Recognition of a YcfA protein by an antibody Fv

The target was the bacterial protein YcfA, a predicted RNA binding protein of the HicA-like mRNA interferase family with a dsRBD-like fold.

Target sequence: MPKLPVVSGAEVVRALERLGFVIVRQRGSHLVMRRGSAGCVVPNHRELKVGTLVGVLKQAGVSIEAFLEALHA

Starting design: VH: EVQLVESGGGLVQPGGSLRLSCEASEITISKYEMNWVRQAPGKGLEWVSIIYPAGSTYYADSVKGRFTISRDNSKNTMYLQMNSLRAEDTAVYYCAREGYNYGLDFWGQGTLVTVSS VL: QSVLTQPPSVSAAPGQKVTISCSGSSSNFGFYGVSWYQQLPGTAPKLLIYDDNKRPSGIPDRFSGSKSGTSATLGITGLQTGDEADYYCGTKELFSAELVFGGGTKLTVL

Predicted complex (target, then binder):
Amino acid sequence: MPKLPVVSGAEVVRALERLGFVIVRQRGSHLVMRRGSAGCVVPNHRELKVGTLVGVLKQAGVSIEAFLEALHA
Amino acid sequence: EVQLVESGGGLVQPGGSLRLSCEASEITISKYEMNWVRQAPGKGLEWVSIIYPAGSTYYADSVKGRFTISRDNSKNTMYLQMNSLRAEDTAVYYCAREGYNYGLDFWGQGTLVTVSS
Amino acid sequence: QSVLTQPPSVSAAPGQKVTISCSGSSSNFGFYGVSWYQQLPGTAPKLLIYDDNKRPSGIPDRFSGSKSGTSATLGITGLQTGDEADYYCGTKELFSAELVFGGGTKLTVL
């Protein structure tokens, strides 16, 4: 199991933007992102719980490995 | 050391075209969001265009349909093709890298575009 | 047409402290952080502050940033004559991928 870093909602959004996702809507503290038919909702929190991060990536169809590469670029 | 060097500016008549280049060293530009920002003489900064690592491009409304951002990864160079130039496009054009936290952390020294009849 | 509002000028003596304000809307300040740029006469802008209050490597701690509600502030202490420059705030606009800048503030060190 790859190690998941402690990240903010903003950092998750940044990585997803590098992978081609765009923010299409804001619902309160949550950002709705799309890449074609793929999508996810990212909570804009200073620190995401690991379960939340895993859920966001699964919803987006983004592997943990692709996320980590985009996060560290 | 990281450097961004713009070129291709000059004097052009209204309706003309120019292509600006931004050559990078010490970084691989395809890994970063790369931006064009312009500054008219005596005025503030105005964002022009961005290209994302994944290849998506976006433009300010004032340049949509006239300007095209692109990049050639084999030359580590970003371009701005400027068509149908107008007097209000007169500015120093900077290329700038968007860092991890969205700040523009490296800038070139700029290239002057003058559109004058 | 700047969507971020800055005072056109500020001044203070060497060694003093100055603040520069940047007013926006909740959509400007709701998600993306605020950055500050210094532009010395005849030079390209340089990043001073990112993500509201963080300094890049090499920026001295006499430069500081904060954000509250729809307002951001750049603070400069221990003013030096070399700080005389234009200062811009900037942020990314939600939904449009546009970077937006304030109109700029000229700092004069007297």

All structures and binding outcomes described here were computed rather than measured. HC and LC mark residues of the antibody's heavy and light chains, numbered sequentially along each chain.

The starting design lay across a helix of the target and the strands beside it. On the helix, HC E33 formed salt bridges with target R14 and R18, HC E98 paired with R14, and HC Y102 and LC Y32 hydrogen-bonded to target E17. LC F31, L94 and F95 packed against the neighbouring surface around target I23.

1. Here HC E33Y was examined, and it greatly diminished predicted binding. The CDR-H1 glutamate had paired with target R14 and R18, and with tyrosine no reliable pose emerged. A bulky, neutral ring was probably a poor partner for the arginines.

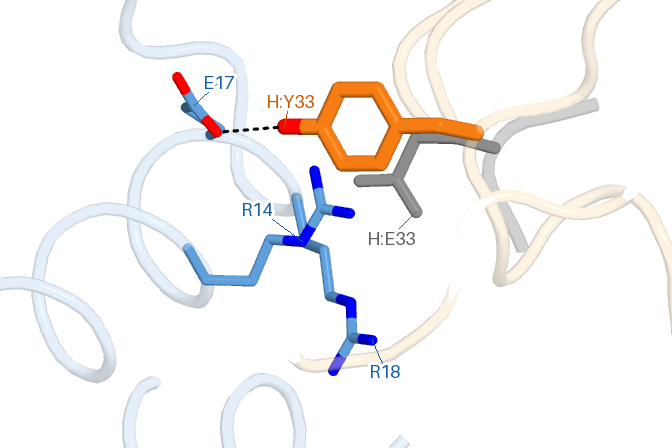
HC E33Y beside target R14, E17 and R18, with the old side chain gray, the new one orange and target residues blue. Dashes in these pictures mark polar contacts in a single prediction; the text goes by what most predictions agree on, which may be fewer bonds.

2. HC Y102H outperformed the starting design in predicted binding and was carried forward. The smaller CDR-H3 ring still packed on target R14 but gave up the hydrogen bond to E17. It may have let the light chain settle, since LC N28 gained a hydrogen bond to target Q26, while LC Y32 and L94 gained packing on target V13 and L31, respectively.

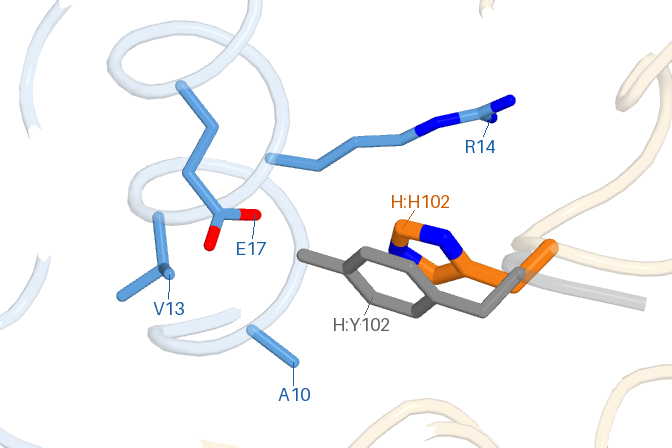
HC Y102H with target A10, V13, R14 and E17.

3. For HC E98M, computed affinity was lower than for the best design so far. The CDR-H3 glutamate had made a backbone hydrogen bond to target R14, which methionine only grazed. HC Y100 gained packing on R14, but the new contacts of LC N28 and Y32 disappeared.

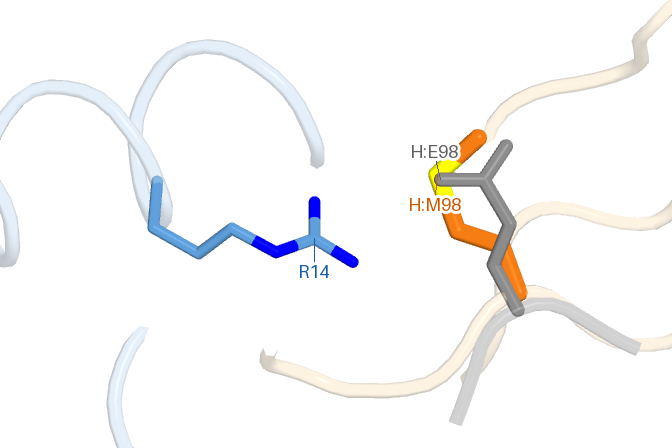
HC E98M near target R14, with the old binder laid onto the new pose.

4. The HC E33S variant lost much of its predicted affinity. Serine could offer neither the salt bridges to target R14 and R18 nor the reach to pack on R18, and the complex could not be placed with confidence. Bulk alone therefore seemed unlikely to explain the earlier tyrosine result.

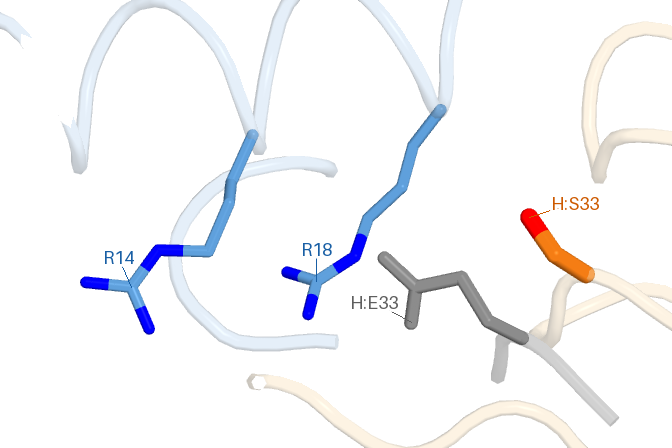
HC E33S with target R14 and R18.

5. Carrying HC T57I/LC F31Y, the modelled complex appeared more stable, and the pair joined HC Y102H in the best design so far. Neither residue at HC 57, in CDR-H2, touched the target consistently. In CDR-L1, tyrosine packed on target A10, V13, L31 and N44 just as phenylalanine had. The contacts did not explain the gain, and neither mutation could be credited alone.

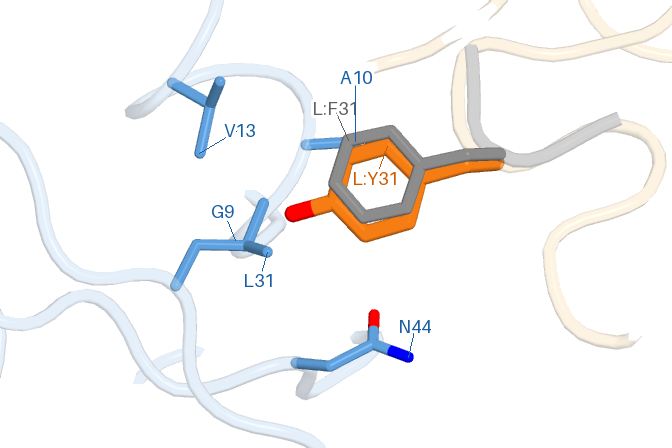
LC F31Y among target G9, A10, V13, L31 and N44.

6. With HC E98I, predicted binding deteriorated sharply. The backbone hydrogen bond to target R14 gave way to a marginal contact, and the pose shifted. HC Y52 and Y58 reached target G20, but HC E33 lost its salt bridge to target R18 and the light chain loosened at Q26 and A10. Both hydrophobic replacements suggested that glutamate here helped through its charge near R14 or by shaping the loop.

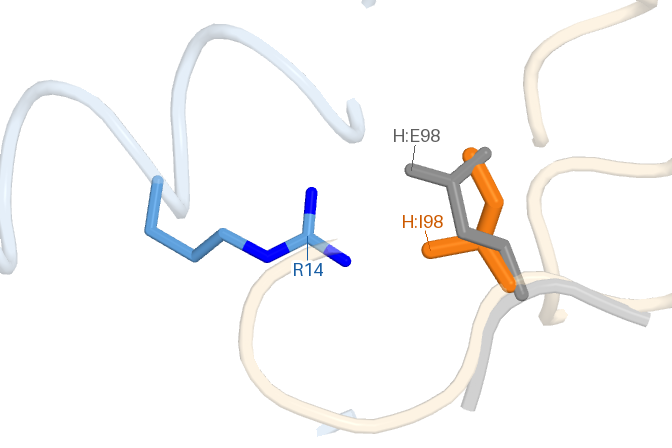
HC E98I near target R14, with the old binder laid onto the new pose.

7. The next variant, HC Y52D/A54E, greatly weakened computed binding. These CDR-H2 residues had packed on target E17 and L19, respectively, and no dependable pose remained. Aspartate may have been repelled by E17, or glutamate may have been ill suited to a leucine neighbour; the effects were not separated.

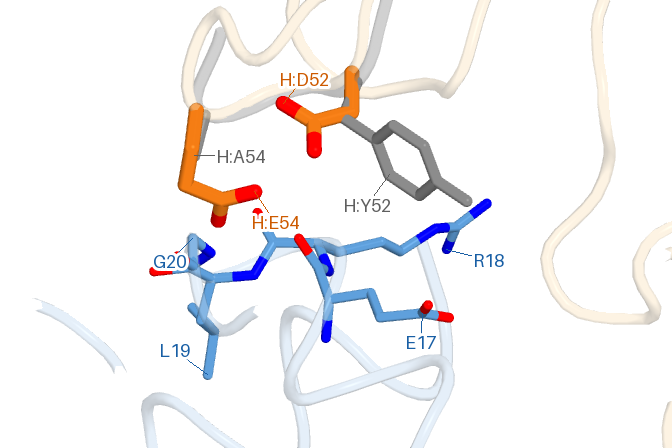
HC Y52D/A54E laid onto the earlier design's pose, with target E17, R18, L19 and G20.

8. HC G99E fell far short of the best design so far in predicted binding. The CDR-H3 glycine had only brushed target R14, yet glutamate left the pose unresolved. Despite the nearby positive charge, the loop probably lacked room for the side chain or needed glycine's backbone freedom.

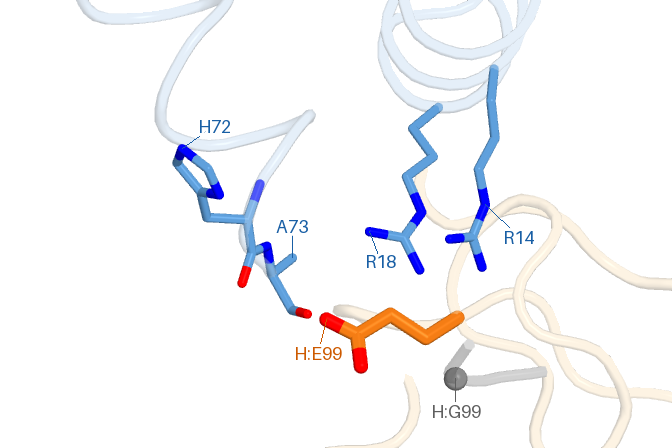
HC G99E laid onto the earlier design's pose, with target R14, R18, H72 and A73.

9. For LC Y32P, predicted affinity was lower. The CDR-L1 tyrosine had packed on target V13 and hydrogen-bonded to E17, whereas proline, short and without a hydrogen-bond donor, merely skimmed A10. HC N101 also replaced HC H102 against target R14. Leaving E17 without this partner plausibly contributed to the loss.

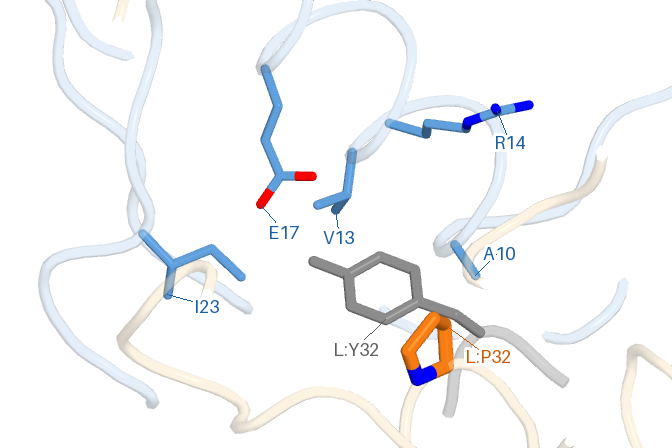
LC Y32P with target A10, V13, R14, E17 and I23.

10. The LC L94Y variant suffered a large loss of computed affinity. In CDR-L3, tyrosine kept leucine's packing on target I23 and L31 and added packing and a hydrogen bond at Q26. However, LC Y31 lost target A10 and V13, and LC F95 lost Q26. The larger ring apparently made its contacts at its neighbours' expense.

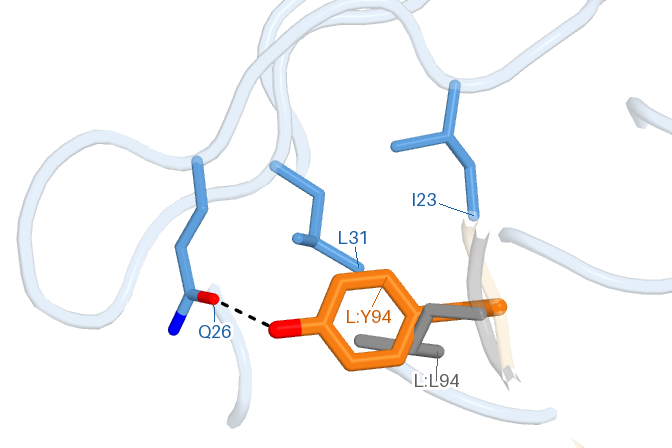
LC L94Y against target I23, Q26 and L31.

11. Carrying HC K31A/LC F95L, the modelled complex appeared far less stable. Lysine and alanine at HC 31 made equally faint contact with target R18 and A73. In CDR-L3, phenylalanine had spanned target I23, R25 and Q26, but leucine reached only I23, and LC Y32 lost its hydrogen bond to target E17. The contacts pointed toward the light-chain mutation, though this variant could not isolate it.

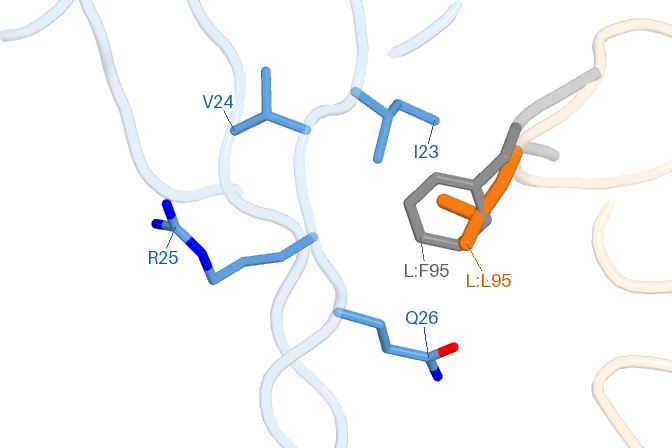
LC F95L with target I23, V24, R25 and Q26.

12. With LC Y32R, predicted binding held about steady, and the mutation was not kept. Arginine exchanged tyrosine's hydrogen bond to target E17 and packing on V13 for a salt bridge with E17. Elsewhere, LC G30 gained a backbone hydrogen bond to target N44, while LC N28 lost its bond to Q26. Set beside the proline result, this suggested that either a neutral or a charged donor could serve E17.

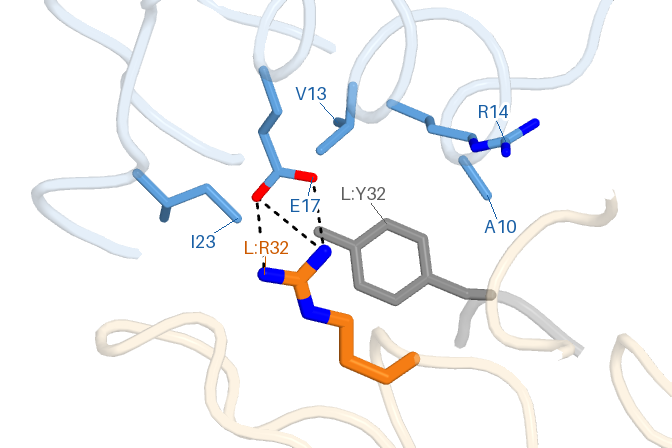
LC Y32R with target A10, V13, R14, E17 and I23.

13. When HC Y32A/G99P was examined, predicted binding was greatly diminished. The CDR-H1 tyrosine had packed on the target's terminal A73, the glycine had lain at the edge of R14, and the variant had no credible pose. Proline's rigid backbone may have distorted CDR-H3, consistent with a need for glycine, but the missing aromatic ring could also have mattered.

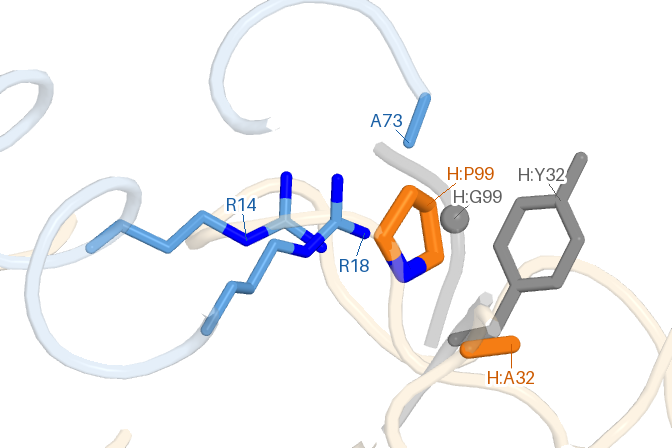
HC Y32A/G99P laid onto the earlier design's pose, with target R14, R18 and A73.

14. HC H102Q/LC Y31H underperformed the best design so far by a wide predicted margin. Glutamine made no lasting contact where histidine had packed on target R14. At LC 31, histidine packed on and hydrogen-bonded to target N44 but abandoned A10, V13 and L31. The new polar bond evidently did not repay the lost packing, though each mutation's share was unknown.

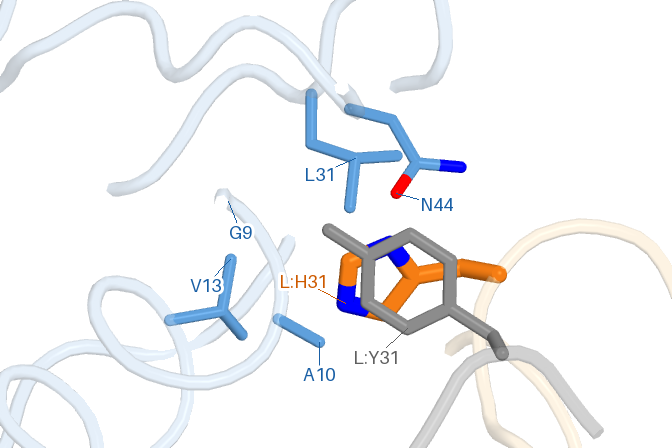
LC Y31H with target G9, A10, V13, L31 and N44.

15. For HC E33Q, computed affinity was much lower. Glutamine has nearly the size and shape of glutamate but cannot form its salt bridges with target R14 and R18, and again no reliable pose emerged. Together with tyrosine and serine, this strongly implied that the position needed its negative charge.

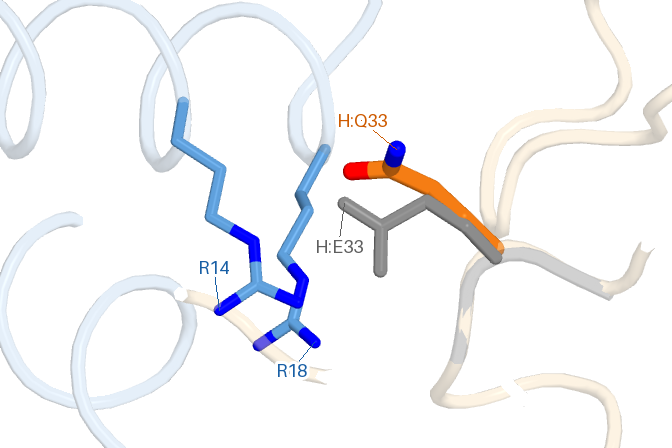
HC E33Q laid onto the earlier design's pose, with target R14 and R18.

16. The LC F95L variant lost much of its predicted affinity. Leucine again kept target I23 but not R25 or Q26, and packing of HC A54 on target L19 and LC Y32 on V13 also vanished. This mutation was thus sufficient for a large loss without HC K31A, probably because a broad aromatic face was needed to cover the strand.

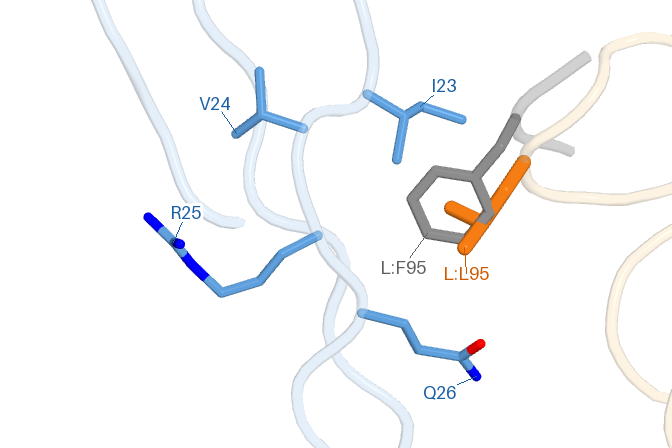
LC F95L against target I23, V24, R25 and Q26.

17. Carrying HC Y52V, the modelled complex appeared more stable, and the mutation was kept. Tyrosine had packed on target E17, whereas valine packed on R18 in a shifted pose. HC Y58 now hydrogen-bonded to the backbone of target G20 and packed on V22, and HC Y100 packed on R14. These gains apparently outweighed the loss of the HC E33 salt bridge to R18 and the HC E98 backbone bond to R14. A compact, uncharged side chain may have let CDR-H2 sit more snugly.

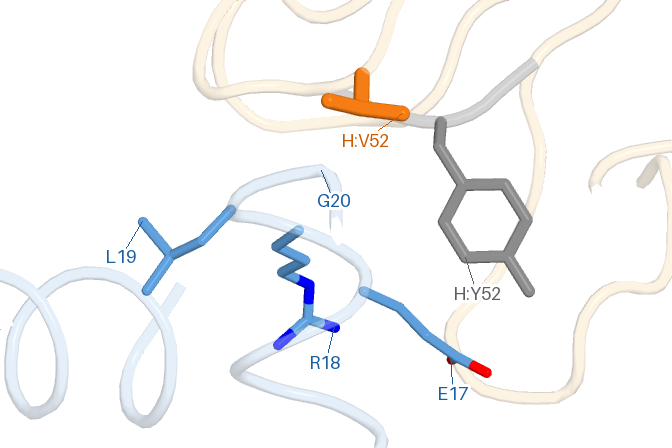
HC Y52V with target E17, R18, L19 and G20.

The best design overall combined HC Y52V/T57I/Y102H with LC F31Y. It had a confidently modelled interface and was predicted to bind far better than the starting design.

Final design: VH: EVQLVESGGGLVQPGGSLRLSCEASEITISKYEMNWVRQAPGKGLEWVSIIVPAGSIYYADSVKGRFTISRDNSKNTMYLQMNSLRAEDTAVYYCAREGYNHGLDFWGQGTLVTVSS VL: QSVLTQPPSVSAAPGQKVTISCSGSSSNFGYYGVSWYQQLPGTAPKLLIYDDNKRPSGIPDRFSGSKSGTSATLGITGLQTGDEADYYCGTKELFSAELVFGGGTKLTVL

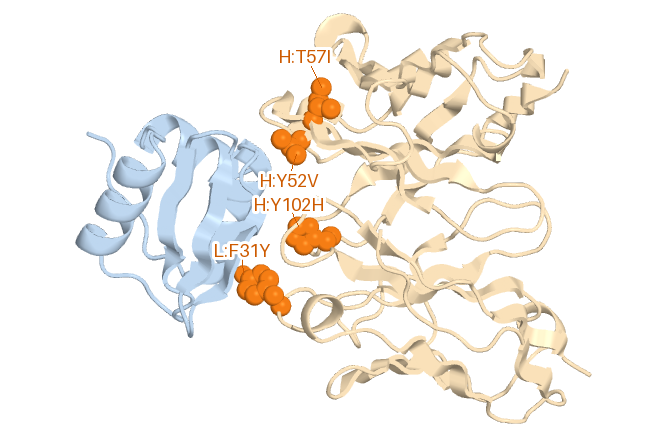
The whole final complex, with the target pale blue, the binder pale orange and side chains that differ from the start as orange spheres.

On the target's helix, the predictions favored an acid at HC 33 to pair with R14, with glutamate retained at HC 98 and glycine at HC 99. They favored histidine at HC 102, which in the final pose packed on R14 and hydrogen-bonded to E17, and a donor for E17 at LC 32, either tyrosine or arginine. Near target R18 and L19, small nonpolar residues at HC 52 and 54 fared best. Toward the strands, the preferred side chains were a large aromatic at LC 31 over target V13, I23 and L31, leucine at LC 94 against I23, and phenylalanine at LC 95 along I23 to Q26. The predictions argued against neutralizing HC 33 or 98, adding acids at HC 52 and 54 together or at HC 99, placing proline at LC 32, enlarging LC 94 and shrinking LC 95.